The starting design is a 92-residue minibinder that rests its third and fourth helices against the strands and an adjoining loop of its target, a PaaI family thioesterase from Bacteroidales. All structures and binding changes here are computational predictions rather than experimental observations.

Target sequence: MEEKEHIHYDQFAKNSGIKLVEAKNGEAIAKMEIRNMHLNGLNLVHGGALFTLADFTLGAAVNSLGGAHVTMSASIHYVKSAKEGTLIGISKQVSAGRTIATYDVEIRLEATNDLIAIVRGNSFKKS

Starting design: GAKAQVAEVKKEAEEFLEKNGFSKEDREYFKKELDKRAAKAKDEKLVGVLKLTTRVALYEALDAKEENENGGGEAIRAVIDEELSEFDKALQ

Modelled complex:
Amino acid sequence: MEEKEHIHYDQFAKNSGIKLVEAKNGEAIAKMEIRNMHLNGLNLVHGGALFTLADFTLGAAVNSLGGAHVTMSASIHYVKSAKEGTLIGISKQVSAGRTIATYDVEIRLEATNDLIAIVRGNSFKKS
Amino acid sequence: GAKAQVAEVKKEAEEFLEKNGFSKEDREYFKKELDKRAAKAKDEKLVGVLKLTTRVALYEALDAKEENENGGGEAIRAVIDEELSEFDKALQ
């Protein structure tokens, strides 16, 4: 499978409504419009939906460097709740070695710039 | 301050557009639309929204440019209009 095309086969992200804005030079931006499917029992964006957006963004960022990478570990901190609008995932590379890369991903609500969640994750290069 | 951060957003946008080969016409269009919003970004919160919406607009414009064989002028401008107008929501 071509490395750049495995992102196109991410059915979980696709069904979650995640769209890649761009992935280039080890960084990425992705977006997700909040829909009823993303909401928990309190009508707030589900923590799992936030993690899915962050993980997709991290994967897009590191895979833009070439190779196929998987998330090895990640922690997420939920800063503020959200219930409507468009969420933006924004990567920031912390370090990138030959096999392991470390990224921060911020999730922000686009119309307010509010920080909703932040993820620190490590990727492992499979190939 | 806010003025310095806005100036930085504008400078970074111009550099992005030049480095990625946008036509002079499209670069001027982006600058015009950004300047309108930048003039209204007078506090840190509005500057933060300006920075985010501008960054998303630049990347979406690049995607539109790369997907259009003829340089994509009309499609690029539609993306610029749509995404920069997200800033306008912060003014309400």
């Amino acid at each position: 499978m071509e490395e750049k095309e495995h992102i196109h086969y991410d059915q979980f992200a696709k069904n979650s409504g995640i769209k890649l804005v761009e992935a280039k030079n080890g960084e990425a931006i992705a977006k997700m419009e909040i829909r009823n499917m993303h909401l928990n029992g309190l009508n707030l964006v589900h923590g799992g939906a936030l993690f899915t957006l962050a993980d997709f963004t991290l994967g897009a960022a590191v895979n833009s460097l070439g190779g196929a990478h998987v998330t090895m570990s990640a922690s997420i901190h939920y800063v503020k709740s959200a219930k409507e609008g468009t969420l933006i995932g924004i990567s920031k590379q912390v370090s990138a070695g030959r096999t392991i890369a470390t990224y921060d991903v911020e999730i922000r609500l686009e119309a307010t710039n509010d920080l909703i969640a932040i993820v620190r994750g490590n990727s492992f290069k499979k190939s | 301050g806010a003025k310095a951060q806005v100036a930085e957003v504008k400078k970074e946008a111009e550099e992005f557009l030049e480095k990625n080969g946008f036509s002079k016409e499209d670069r001027e269009y982006f600058k015009k639309e950004l300047d309108k919003r930048a003039a209204k970004a007078k506090d840190e919160k509005l500057v933060g929204v300006l920075k985010l919406t501008t960054r998303v607009a630049l990347y979406e414009a690049l995607d539109a440019k790369e997907e259009n064989e003829n340089g994509g002028g009309e499609a690029i401008r539609a993306v610029i209009d749509e995404e920069l107008s997200e800033f306008d929501k912060a003014l309400q």

Helix 3 supplies most of the interface. Its V49, L52 and T53 lie against the target loop running from E110 to N113. Along the strands, binder R55 and Y59 meet target I29, binder V56 meets target I88, and binder E60 forms a salt bridge with target K31. From helix 4, K89 leans on target A111. Like charges also face each other: binder D63 and E66 sit near target E22, and binder E83 and E86 near target E110.

Each design mutates the best binder so far, called the working design.

## Design 1: E83A and A90K

With E83A and A90K, predicted affinity falls sharply. In helix 4, an acid near target E110 is removed, and a long lysine replaces an alanine that grazes target A111. The variant has no reliable bound structure, so neither mutation can be singled out.

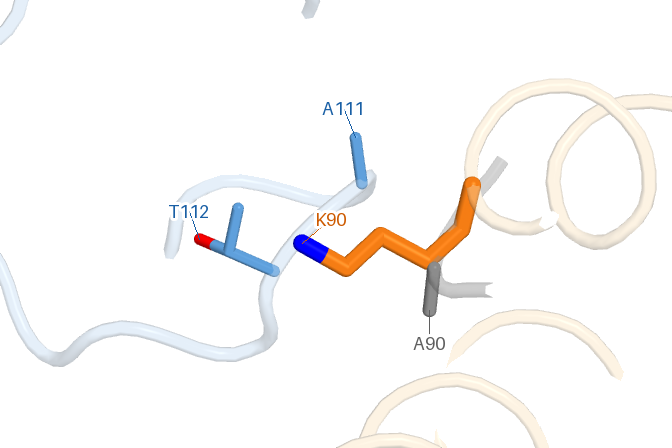
A90K beside target A111 and T112, with the old side chain in gray, the new one in orange and target residues in blue. These views use one predicted model apiece and draw its polar contacts as dashes; the text follows the consensus of the predictions, so the two can differ.

## Design 2: L52F and E86Y

L52F with E86Y scores far below the start. Both original side chains rest on target E110, and the leucine also meets target N113. Aromatic rings may be too bulky against this loop, though no dependable complex emerges to show it.

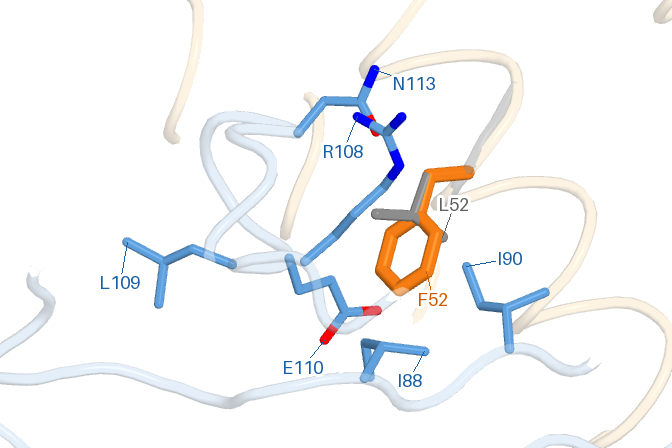
L52F, overlaid on the earlier pose, among target I88, I90, R108, E110 and N113.

## Design 3: D63W and E66N

The pair D63W and E66N is predicted to be very damaging. Removing these helix 3 acids should ease repulsion from target E22, yet the binder can no longer be placed with confidence. The large tryptophan could be responsible, as could the loss of binder E66.

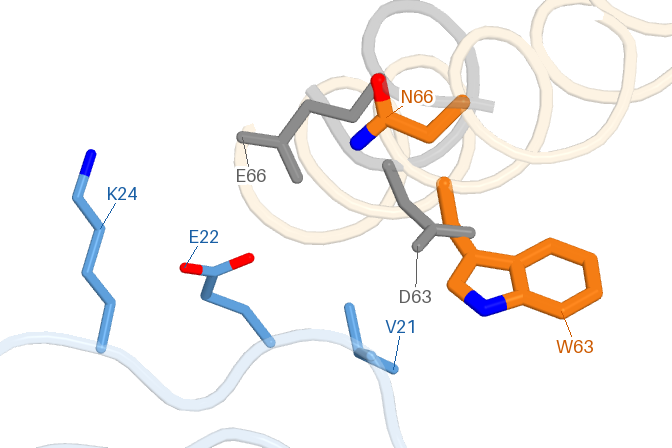
D63W and E66N near target V21, E22 and K24.

## Design 4: E66L

E66L alone is predicted to diminish binding greatly. Leucine removes a like charge near target E22, but leaves the binding mode uncertain. The contacts don't explain the loss, and the start remains the working design.

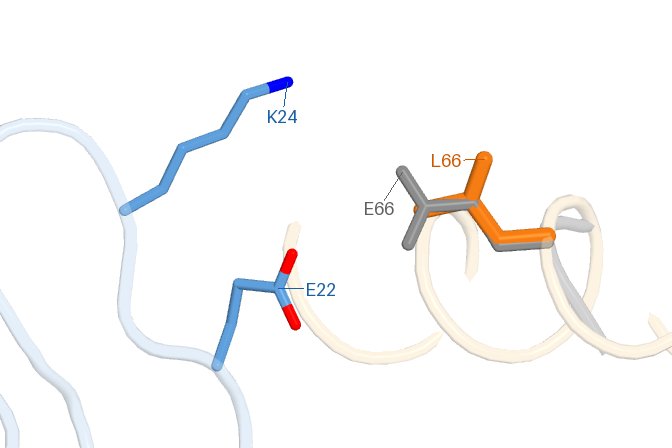
E66L, overlaid on the earlier pose, near target E22 and K24.

## Design 5: L62K

Predicted affinity rises sharply with L62K, which enters the working design. At this helix 3 position, leucine and lysine both only brush target E22. The likely benefit is electrostatic: a positive charge can offset the acids gathered on both proteins here without needing close contact.

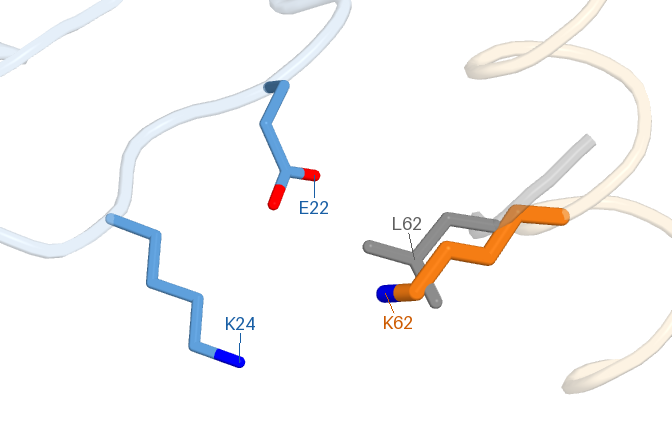
L62K beside target E22 and K24.

## Design 6: K45R and R55K

Together, K45R and R55K score below the working design. Both keep their positive charge and their partners, with binder position 45 skimming target T112 and position 55 lying on target I29. Side-chain shape may matter, but the contacts reveal no cause.

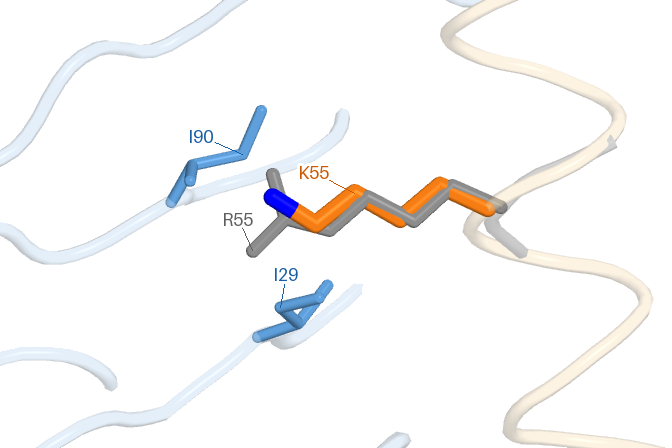
R55K beside target I29 and I90.

## Design 7: L52F and E83A

Combining L52F with E83A is predicted to be severely damaging, and yields no trustworthy complex. In the working design, L52 nestles among target I88, E110 and N113, while binder E83 forms a salt bridge with target K31 despite being near target E110. Crowding the leucine's site or losing that bridge could each account for the result.

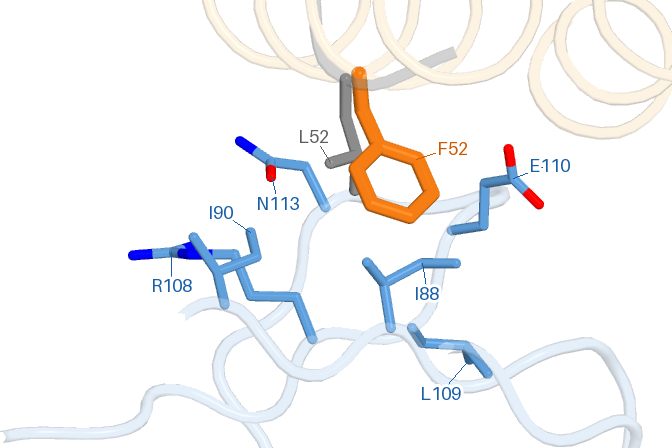
L52F, superimposed on the earlier pose, with target I88, I90, R108, E110 and N113.

## Design 8: V49A

V49A is predicted to diminish binding. Valine, on helix 3, covers target A111 and T112, whereas alanine reaches only T112. Binder L52 gains contact with target R108, and binder V56 with target E110, but this apparently fails to make up for the thinner packing on the loop.

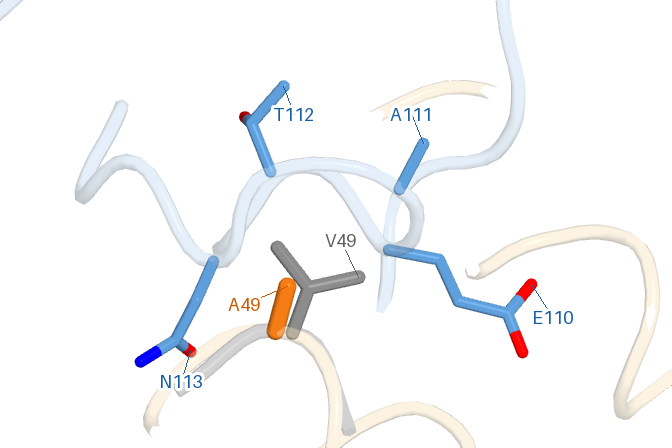
V49A against target E110, A111, T112 and N113.

## Design 9: D63N and E86Q

D63N and E86Q together are predicted to boost binding, and both are carried forward. Binder D63 has no stable partner in the previous working design, but N63 hydrogen-bonds to the backbone of target V21, a residue that binder E60 now also touches. On helix 4, Q86 keeps the contact with target E110 while shedding the like charge.

An amide is about the size of its parent acid, but is neutral and can donate hydrogen bonds. That plausibly suits both sites, although their contributions aren't separated.

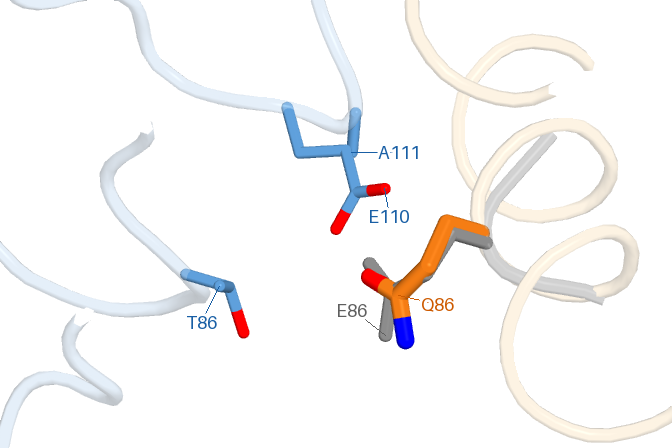
E86Q near target T86, E110 and A111.

## Design 10: K62L and Q86E

Under the reversions K62L and Q86E, predicted affinity falls steeply. Binder K62 by now forms a salt bridge with target E22, and leucine makes no lasting contact in its place. Glutamate at binder position 86 again presses a negative charge against target E110. Poorer charge matching at both sites probably contributes.

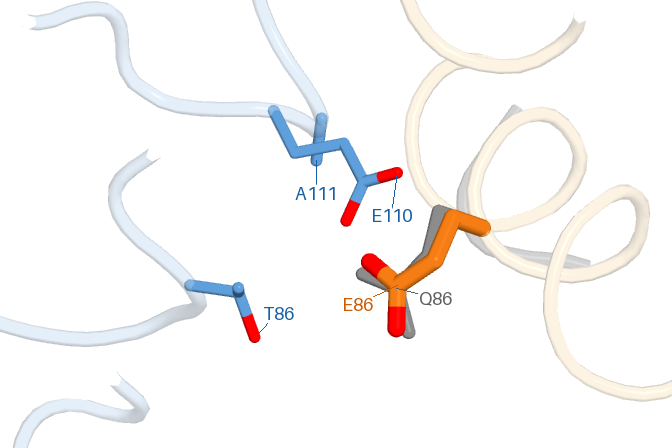
Q86E near target T86, E110 and A111.

## Design 11: D43G and E60F

D43G plus E60F scores far below the working design, with no clear binding mode. D43 sits in a binder loop without a steady target partner, while E60 lies against target V21. Glycine might loosen the binder's fold, or phenylalanine might fit poorly on the strand.

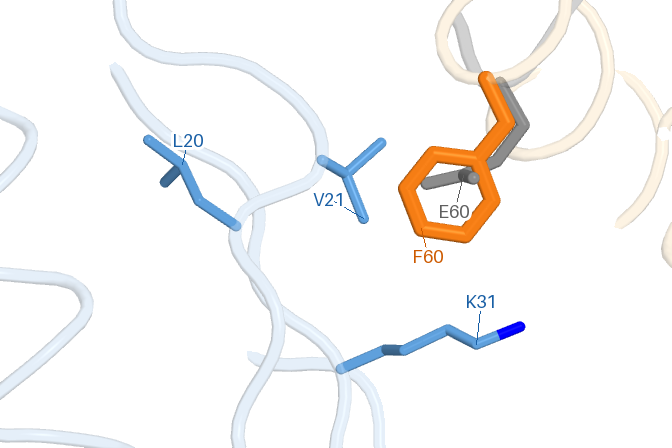
E60F beside target L20, V21 and K31.

## Design 12: G48S and V49L

G48S with V49L is predicted to be highly damaging. Binder G48 just reaches target N113, and V49 sits on target A111 and T112. Enlarging both may push helix 3 off the loop, though the variant's placement is too uncertain to tell.

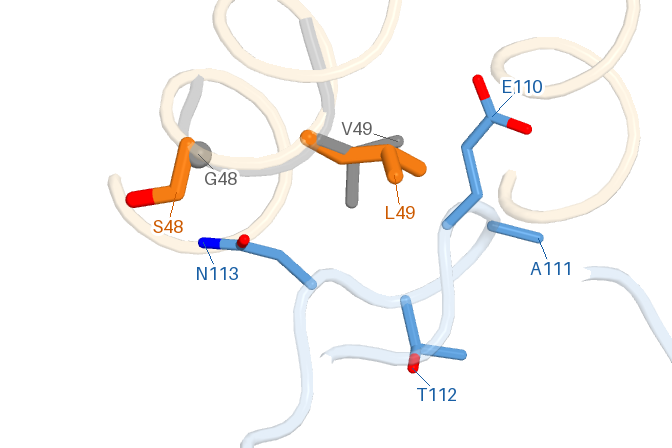
G48S and V49L, overlaid on the earlier pose, against target E110 through N113.

## Design 13: V47A

V47A is predicted to be tolerated, scoring about level with the working design. Neither side chain engages the target from this helix 3 position, which probably explains the indifference. The working design keeps its valine.

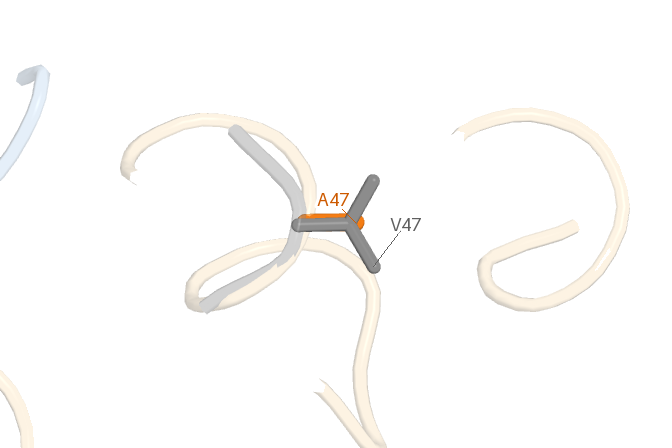
V47A, with no target residue close enough to draw.

## Design 14: E60L and A90G

Predicted affinity falls with E60L and A90G. Leucine preserves the contact with target V21, which binder V56 now joins, and glycine still grazes target A111. However, binder K89 loses its hold on A111. Glycine may fray the end of helix 4, and leucine cannot pair with target K31 as E60 does in the starting design.

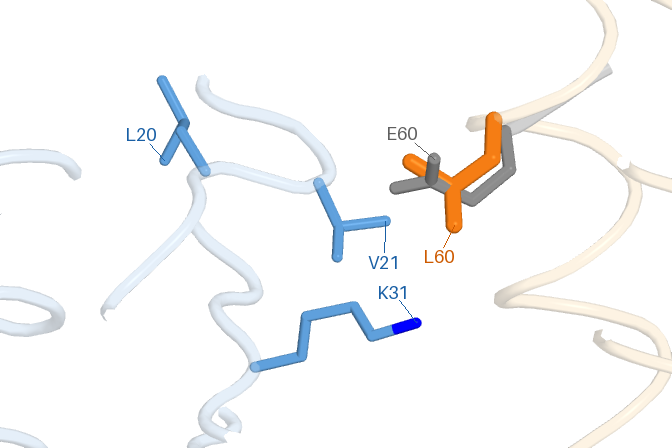
E60L beside target L20, V21 and K31.

## Design 15: Y59L and V79A

Y59L with V79A is predicted to be advantageous, and both join the working design. On helix 3, leucine retains the tyrosine's contacts with target V21 and E22 but gives up target I29. Position 79, on helix 4, has no steady target contact before or after. The aromatic ring seems dispensable, but the contacts don't reveal where the gain comes from.

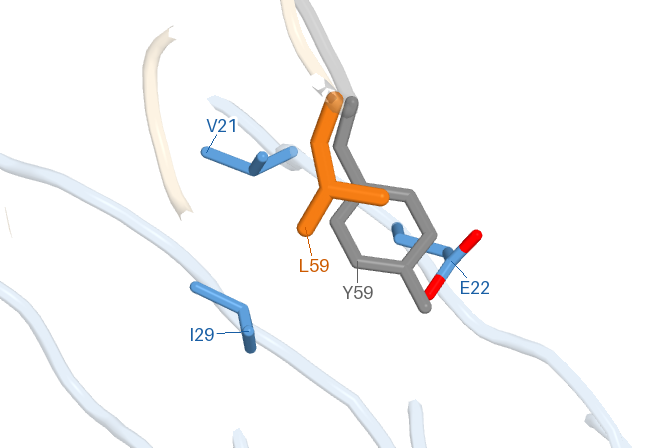
Y59L beside target V21, E22 and I29.

## Design 16: Q86R

Q86R is predicted to diminish binding substantially. Glutamine simply rests on target E110, while arginine adds a salt bridge to it, along with packing and a hydrogen bond to target T86. These attractive-looking contacts don't explain the result. One possibility is that immobilizing a long, charged side chain and stripping away its water costs more than they return.

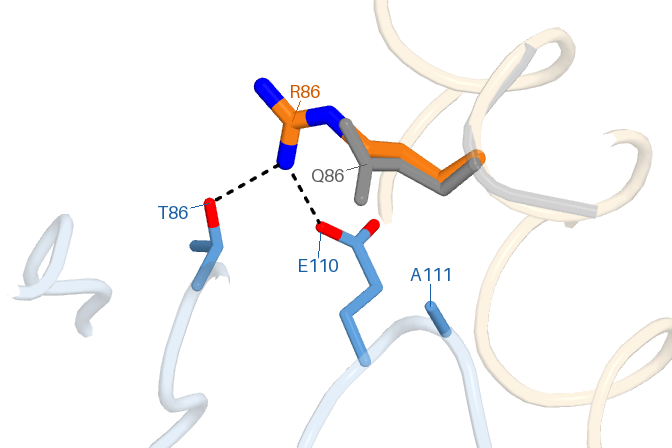
Q86R near target T86, E110 and A111.

## Design 17: L52W and N63D

With L52W and N63D, predicted affinity falls a long way and no credible complex emerges. Tryptophan may overfill the leucine's space among target I88, E110 and N113. Aspartate, meanwhile, replaces the amide that hydrogen-bonds to the backbone of target V21 and returns an acid to the neighborhood of target E22.

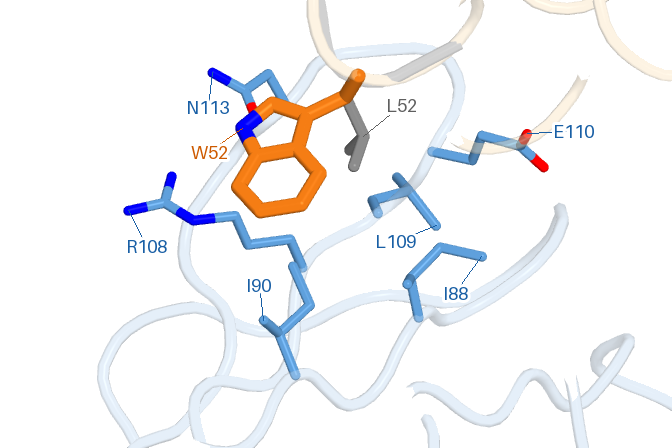
L52W, overlaid on the earlier pose, among target I88, I90, R108, E110 and N113.

## Design 18: L52Y and K89I

L52Y paired with K89I scores far below the working design. Another ring replaces the leucine beside target I88 and the loop, and a branched isoleucine replaces the lysine lying on target A111. The new contacts are uncertain. The result fits a size limit at binder position 52, although each aromatic there has come with a second mutation.

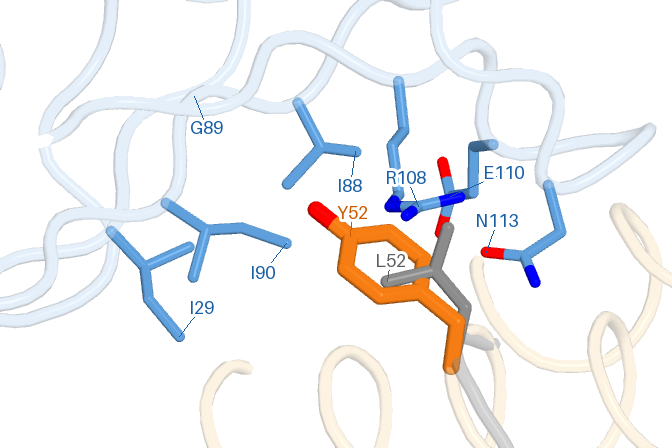
L52Y, overlaid on the earlier pose, among target I29, I88, I90, R108, E110 and N113.

## Design 19: T53R

T53R is predicted to be strongly damaging. In the working design, this helix 3 threonine only lightly touches target E110. Arginine could in principle pair with that acid, but the binder loses any well-defined placement, perhaps because there is too little room for so long a side chain.

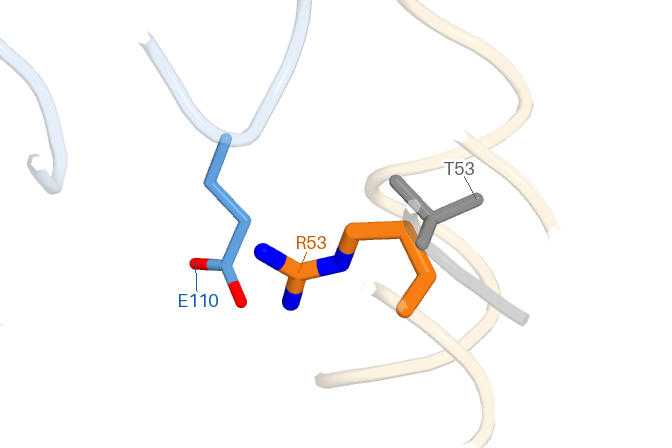
T53R beside target E110.

## What the predictions favor

The best binder is design 15, which scores far above the start and has a confidently predicted interface. It carries Y59L, L62K, D63N, V79A and E86Q.

Final design: GAKAQVAEVKKEAEEFLEKNGFSKEDREYFKKELDKRAAKAKDEKLVGVLKLTTRVALLEAKNAKEENENGGGEAIRAAIDEELSQFDKALQ

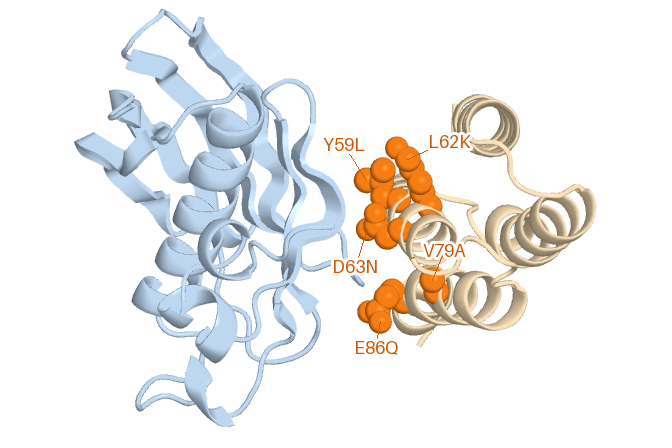
The final complex, with the target in pale blue, the binder in pale orange and side chains that differ from the start as orange spheres.

The predictions favor medium-sized aliphatic side chains along binder helix 3: V49 on target A111 and T112, L52 between target I88 and the loop, V56 on target I88, and L59 on target V21 and E22. The longer binder side chains R55 and K89 add packing on target I29 and A111, respectively.

Around that core, charge preferences are local. Near target E22, the favored binder has a lysine at 62 for a salt bridge and a neutral amide at 63 for the backbone of target V21. Against target E110, it has a neutral glutamine at 86. It also keeps the acids E60 and E83, which both pair with target K31 in the final model.

The predictions argue against arginine at binder position 53 or 86, alanine at 49 and leucine at 66. Less directly, through paired mutations, they discourage aromatics at 52 and extra bulk at 48 and 49. Overall, they point to compact packing against the target's loop, and to judging each charge by its surroundings, since neither removing a like charge nor adding a salt bridge reliably raises predicted affinity.